Student: What chemistry must an antibody solve on PhnG, a protein of the phosphonate C-P lyase system?

Tutor: The site mixes charged side chains with aromatic rings and prolines, so a binder must cover greasy surface while satisfying the polar groups it buries.

Student: The target is: MSERLLQVESSVEVNMKKTTSRNAWMAVLAHSPVSELEQQWASMPKPRFQWIRRPEHGAVMLRGCVGRTGMIFNLGEASVTRCTLQIETGEIGIAYVLGRGKRHAALAAVFDGLMQHEQRNGGDVFSSLIDRLQRRLDEQTRETTTQTFMSKVDFFMVGQGGGSK

The starting Fv, heavy chain (HC) and light chain (LC), is: VH: QVQLQESGPGLVKPSETLSLTCSVSGASVKEYYWIWIRQPAGKGLEWIGRFPSPWLASYNPSLRSRVTMSVDTSKNQFSLKLTSVTAADTAVYYCAREDFDLDTGDTRTYWGQGTLVTVSS VL: DIQMTQSPATLSASVGDRVSITCRASQSINDRLAWYQQKPGKAPKLLIYKASSLESGVPSRFSGSGSGSEFTLTISSLQPDDFAIYYCQQHDLNTWTFGQGTKVEIK

Predicted starting complex, target first:
Amino acid sequence: MSERLLQVESSVEVNMKKTTSRNAWMAVLAHSPVSELEQQWASMPKPRFQWIRRPEHGAVMLRGCVGRTGMIFNLGEASVTRCTLQIETGEIGIAYVLGRGKRHAALAAVFDGLMQHEQRNGGDVFSSLIDRLQRRLDEQTRETTTQTFMSKVDFFMVGQGGGSK
Amino acid sequence: QVQLQESGPGLVKPSETLSLTCSVSGASVKEYYWIWIRQPAGKGLEWIGRFPSPWLASYNPSLRSRVTMSVDTSKNQFSLKLTSVTAADTAVYYCAREDFDLDTGDTRTYWGQGTLVTVSS
Amino acid sequence: DIQMTQSPATLSASVGDRVSITCRASQSINDRLAWYQQKPGKAPKLLIYKASSLESGVPSRFSGSGSGSEFTLTISSLQPDDFAIYYCQQHDLNTWTFGQGTKVEIK
């Protein structure tokens, strides 16, 4: 599956999203500080996993949009780190994170797999983590929007650049 | 260095419940998977289960219906209950810690000293 | 489930001998195999993890090799302290299986 398009939210209002969709929690995990993921990992039993694709660096094309419906233009390339793993109960975890943080990608992929497991089997440990991280991200977005109000450039990533290499 | 110490009754009557506790020092019980293993006299090692539940716990299928495992974070202990015991359950019981390294993908296991439980009338 | 078969069941040897114990898995377990040493009345002691990695504090005369479904523990020069029972153990899935053990005894 190709990488989901990432978009910088520039609207005056930010809706707090429920975290029941995989695309939503994957975005939360990718954009949260790795220290938050490390803290959760340190305080829990460490599930085993096997790599399908070890953390690898790549590049994606960033594109911008002028206004809400304006022309799409290329901003340049950004480094990404991606990985794929299978947790011991069978779920496939996937992560794409901006930058070169291999451990961030690994933790995000593990938590992606654990969210899928939780969705199937009940529980709220990882959905509570996602909700907490989403609230922190929403707070940061409001602070940034207040400082740079009414941004007219939307940012998004075109799917996985060279996704099949 | 993590240290594990099993404790419990040395003698249990048939048909009763065997209860064991593993006291943990040098690590927090909530941060790892924990394991119970047993060894009947003169026989090989038998895995009982890997905990915590309900997420990724797993149990020896031959024992699953009689086994309950639990964690007490306030005492930093984890426990095993085995119901409806018979003489065949007489063994040395070990607790162990599973350590999984995210970076390497390696799994290592650290064992306690073991405690003998005898099932006899 | 994954079965682990050790051979030989008993091995008689003298101090200074080079000895090898073989462990075979019923299916591939990659490198997810450990070797343990157990002396009478003691808990098993980890010697080798990840098929070939030596545990801290274990003498270098112990070595492990193999991957997939065939594994070997080697003691290059047997010492008096090495007479014990040796077990292999797999952890490829979220279950565990032990071999039946190999007793190394004085000839």

Tutor: Numbering is sequential along each chain. All structures and outcomes here are computed, not measured.

Student: Do HC K30V and Y33W with LC H91D and L93Q make a better binder?

Tutor: No, a far worse one is predicted, with no reliable pose. In CDR-H1, Tyr33 lay against target Pro45, Lys46 and Pro47, while in CDR-L3 the Leu93 backbone bonded to target Arg48. No single mutation can be blamed.

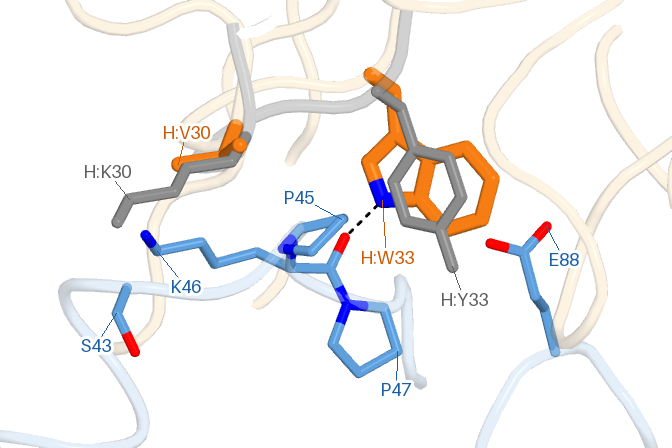
HC Y33W and K30V near target Pro45, Lys46 and Pro47, with old side chains gray, new ones orange and target residues blue. Throughout, dashed lines are the polar contacts of just the one model drawn; the text goes by what most predictions agree on, which may be fewer bonds.

Student: What do HC K30R and R50Q with LC L93N and W96F do to the complex?

Tutor: They greatly weaken it in the prediction, leaving the pose uncertain. Gln cannot replace the salt bridge from Arg50, in CDR-H2, to target Glu88, which may contribute.

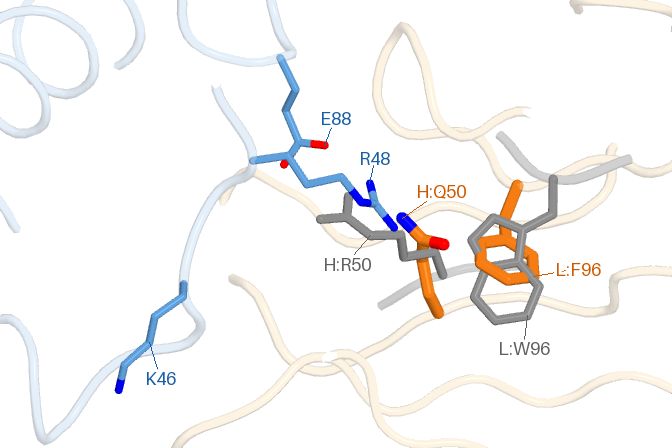
HC R50Q and LC W96F near target Arg48 and Glu88.

Student: Do HC E31L and Y32W improve binding, or are they a liability?

Tutor: A large predicted liability, again without a dependable pose. Glu31 rested on target Ala42 and Ser43, with a backbone hydrogen bond to Lys46. Tyr32 only grazed the target.

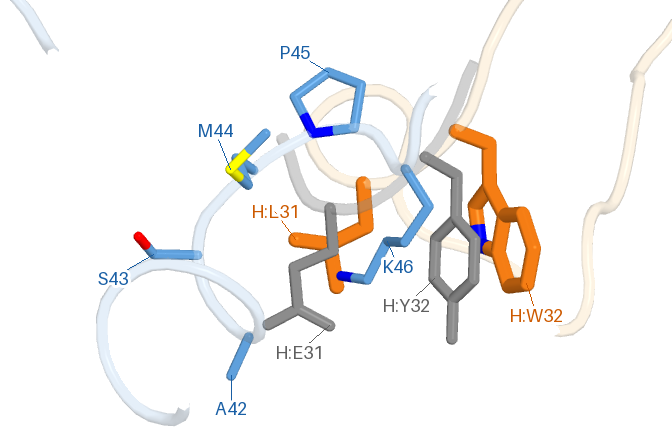
HC E31L and Y32W beside target Ala42 through Lys46.

Student: Is HC E31I alone worse than the incumbent, our best design so far?

Tutor: Yes, predicted binding is far worse. Ile keeps the target Ser43 contact but loses Ala42 and the Lys46 bond. Perhaps a greasy side chain suits this polar spot poorly, or its branching shifts the backbone.

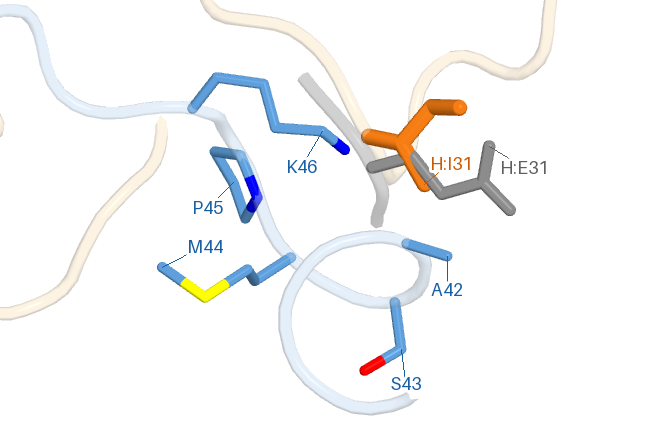
HC E31I beside target Ala42, Ser43 and Lys46.

Student: Would HC K30S count as affinity-maturing?

Tutor: No, predicted affinity stays flat. Lys and Ser both merely brush target Ser43, Met44 and Pro45, so we keep the starting design.

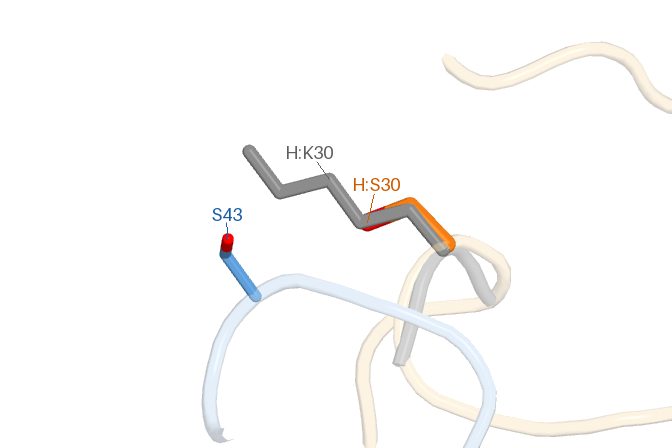
HC K30S near target Ser43.

Student: Up, down or flat: binding after LC W96N?

Tutor: Up, in the model. Trp96, in CDR-L3, scarcely reached target Arg48, whereas Asn hydrogen-bonds to it. A small amide plausibly suits the guanidinium better than a bulky ring, though other contacts shift too. This becomes the incumbent.

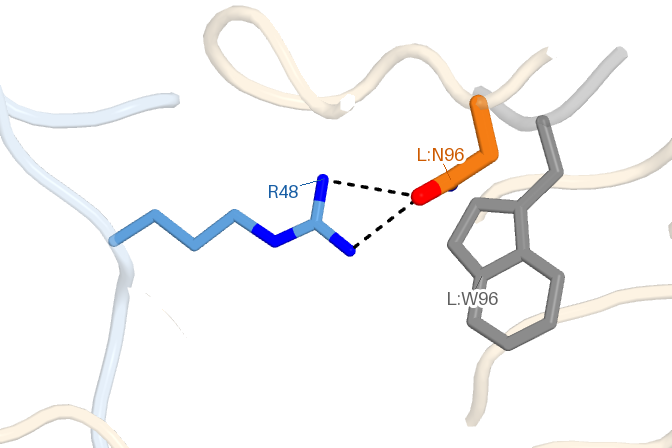
LC W96N beside target Arg48.

Student: Do HC L102V and D103E with LC R32I and T95D make a better binder?

Tutor: No, a far worse one is predicted, and no pose is trustworthy. In CDR-H3, Leu102 nestled among target Trp41, Phe49, Arg103 and Leu107, and Asp103 paired with target Arg103. LC Arg32 touched target Gln50, and the LC Thr95 backbone bonded to Arg48. Val may underfill the hydrophobic patch, but it isn't tested alone.

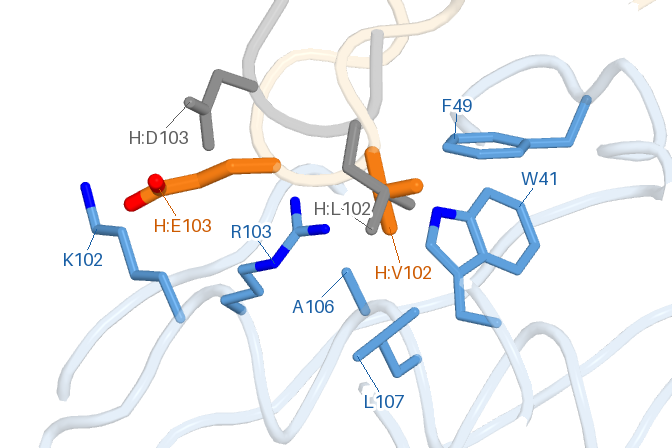
HC L102V and D103E near target Trp41, Phe49, Arg103 and Leu107.

Student: What does HC G105Q do to the strength of the complex?

Tutor: Nothing notable is predicted. Gly, in CDR-H3, hardly met target Phe49 and Trp51; Gln lies against both and hydrogen-bonds to Trp51. The added contacts bring no clear gain, so it isn't kept.

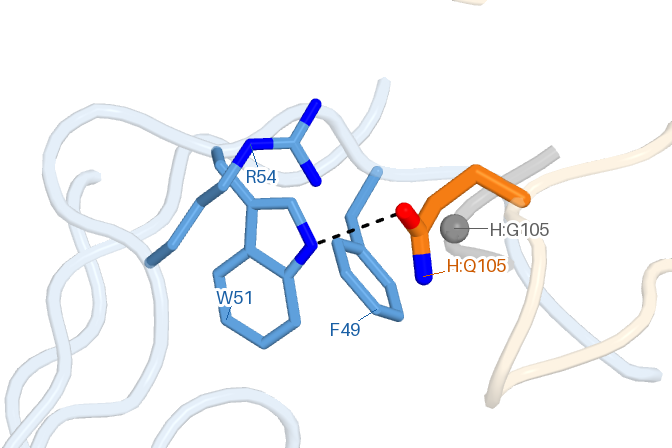
HC G105Q beside target Phe49 and Trp51.

Student: Do HC A57Q and LC D92Y help binding or hurt it?

Tutor: They improve predicted binding, and both are kept. HC position 57, in CDR-H2, has no steady contact either way, and Tyr92, like Asp, just skims target Gln50. Neighboring LC Leu93 and Asn94 gain contacts with target Gln86 and Glu88, so the benefit may be indirect.

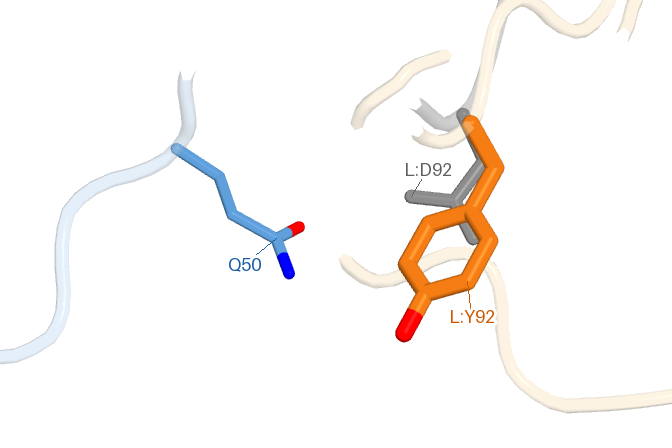
LC D92Y near target Gln50.

Student: Is the variant with LC D31E and N96H worse than the incumbent?

Tutor: Yes, it is predicted to be worse. Position 31, in CDR-L1, stays clear of the target, while His96 loses Asn's hydrogen bond to target Arg48, the likelier cause.

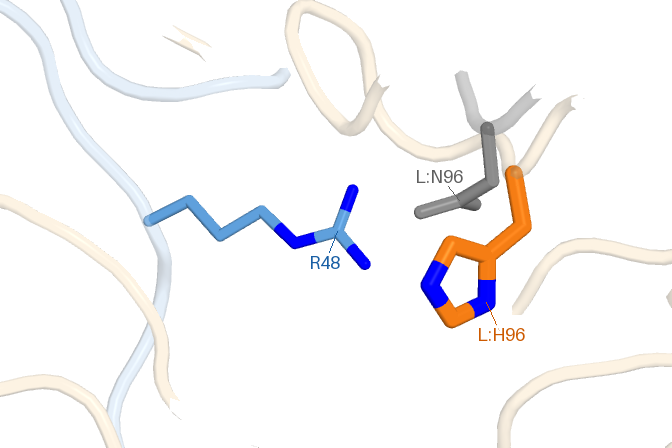
LC N96H beside target Arg48.

Student: Would HC K30S mature affinity on this incumbent?

Tutor: No, computed affinity stays flat. Either residue remains at the fringe, near target Ser43, so Lys stays.

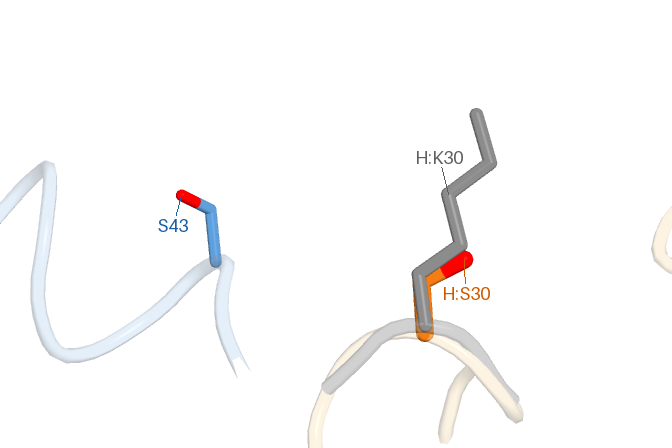
HC K30S near target Ser43.

Student: Up, down or flat after HC Y33F?

Tutor: Flat, as modelled. Phe loses target Pro47 but still covers Pro45 and Lys46, suggesting the ring matters more than the hydroxyl here. Tyr stays.

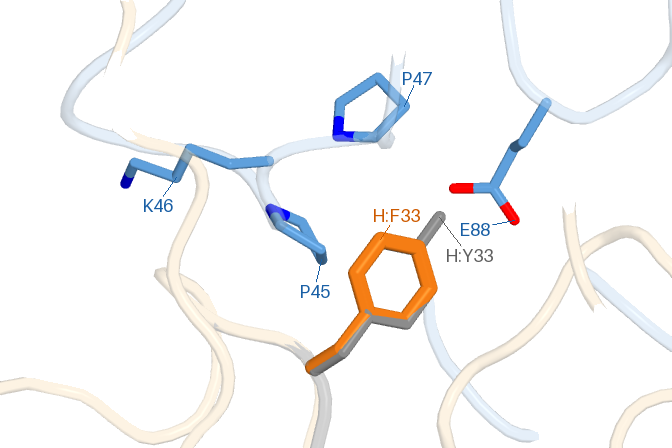
HC Y33F near target Pro45, Lys46 and Pro47, with the old binder laid onto the new pose.

Student: Do HC P52G, W55L, D103M and G105Q make a better binder?

Tutor: Yes, by prediction, and all are carried forward. In CDR-H2, Gly52 largely gives up Pro's contact with target Pro45. Trp55 lay on target Thr89 and His117; Leu55 makes a backbone hydrogen bond to His117 and meets Glu118, Asn121 and Gly122. Met103 trades the salt bridge for packing along target Lys102 and Arg103, whose long stems are greasy. Gln105 again engages target Phe49 and Trp51, and HC Tyr33 now bonds to target Glu88. The loops may settle better, but the credit can't be divided.

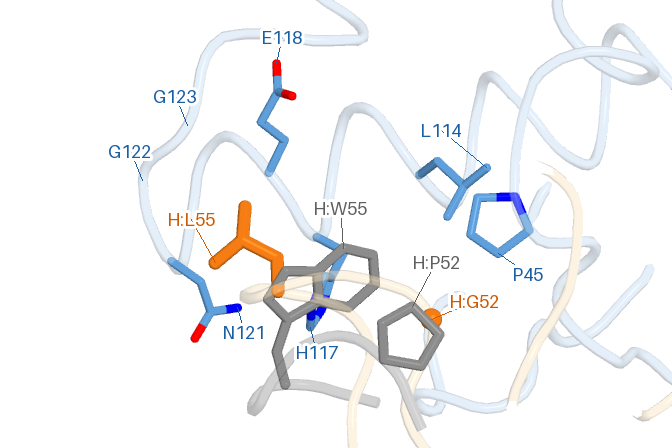
HC W55L and P52G near target Pro45, His117, Glu118 and Asn121.

Student: What does HC K30L do to the complex?

Tutor: Nothing notable in the prediction. Leu, like Lys, only brushes target Ser43 through Pro45, apparently burying little. It isn't kept.

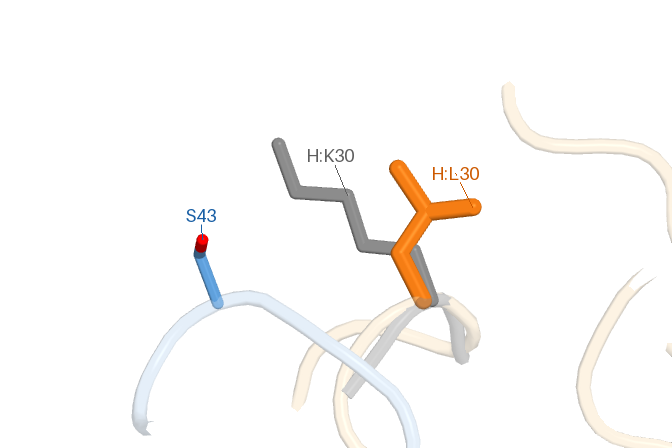
HC K30L near target Ser43.

Student: Are HC Y33P and G52Q with LC L93S and N94Q an improvement or a liability?

Tutor: A predicted liability. Pro33 keeps only target Pro45, losing Lys46, Pro47 and the Glu88 bond. Ser93 retains the backbone bond to target Arg48 but leaves Glu88. Gln52 and Gln94 bond to the target backbone at Pro45 and Glu88 respectively, which seemingly can't make up for the losses.

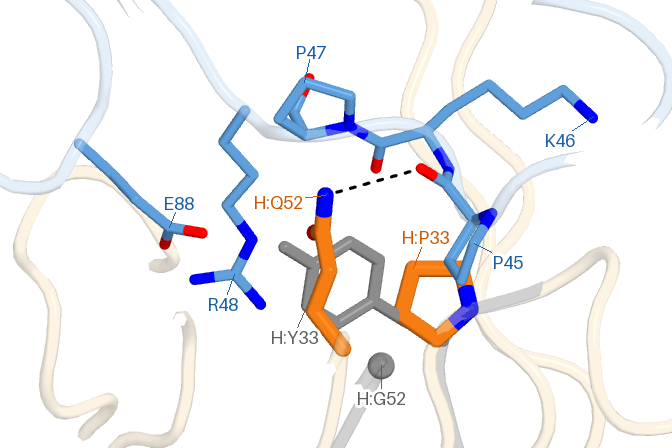
HC Y33P and G52Q near target Pro45, Lys46, Pro47 and Glu88.

Student: Is HC Q105G with LC L93I, T95L and N96W worse than the incumbent?

Tutor: Yes, predicted binding is far worse. Gly105 lets go of target Phe49 and Trp51. Ile93 keeps its backbone bond to target Arg48 while losing Glu88, but Leu95 and Trp96 both forfeit their bonds to Arg48. Stripping that arginine of partners probably costs much.

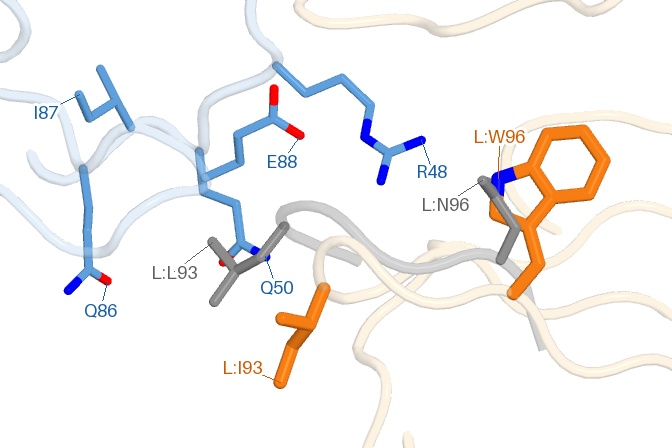
LC L93I and N96W near target Arg48 and Glu88.

Student: Would LC Y92F and N94S count as affinity-maturing?

Tutor: No, expected affinity stays flat. Tyr92 by now hydrogen-bonds to target Gln50; Phe loses that bond but keeps the packing, and Ser94 touches target Glu88 as Asn did. The hydroxyl seems dispensable, and the incumbent stands.

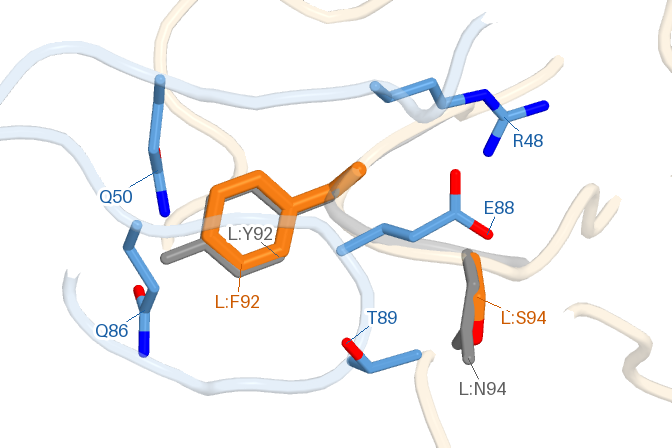
LC Y92F and N94S near target Gln50 and Glu88.

Student: Which design is best overall?

Tutor: The one with HC P52G, W55L, A57Q, D103M and G105Q plus LC D92Y and W96N. It has a confident modelled interface and is predicted to bind far better than the start: VH: QVQLQESGPGLVKPSETLSLTCSVSGASVKEYYWIWIRQPAGKGLEWIGRFGSPLLQSYNPSLRSRVTMSVDTSKNQFSLKLTSVTAADTAVYYCAREDFDLMTQDTRTYWGQGTLVTVSS VL: DIQMTQSPATLSASVGDRVSITCRASQSINDRLAWYQQKPGKAPKLLIYKASSLESGVPSRFSGSGSGSEFTLTISSLQPDDFAIYYCQQHYLNTNTFGQGTKVEIK

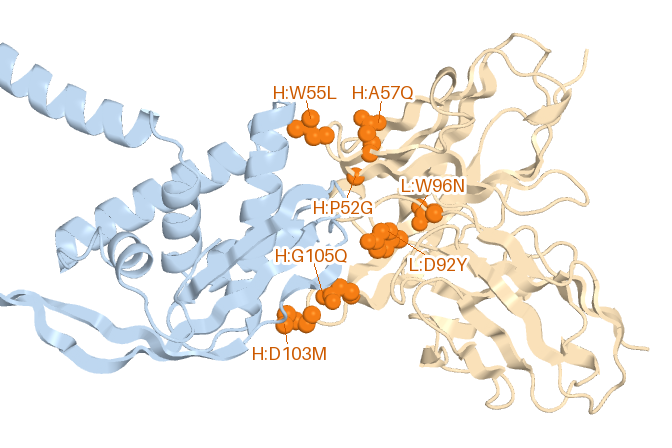
The final complex, with the target pale blue, the binder pale orange and changed side chains as orange spheres.

Student: So what does this target want?

Tutor: The predictions favor surrounding target Arg48 with polar partners: Asn at LC 96, the backbone of LC 91, 93 and 95, and the acid of HC Glu98. They favor keeping HC Glu31 by target Lys46, an aromatic ring at HC 33 over Pro45, and HC Arg50 paired with Glu88. Hydrophobic HC Phe100 and Leu102 cover the surface around target Phe49. Leu at HC 55, Met at HC 103 and Tyr at LC 92 are supported only in combinations, while HC 30 tolerates Lys, Ser or Leu. The predictions argue against Ile at HC 31, bulky rings at LC 96, and combinations that disturb several anchoring contacts at once.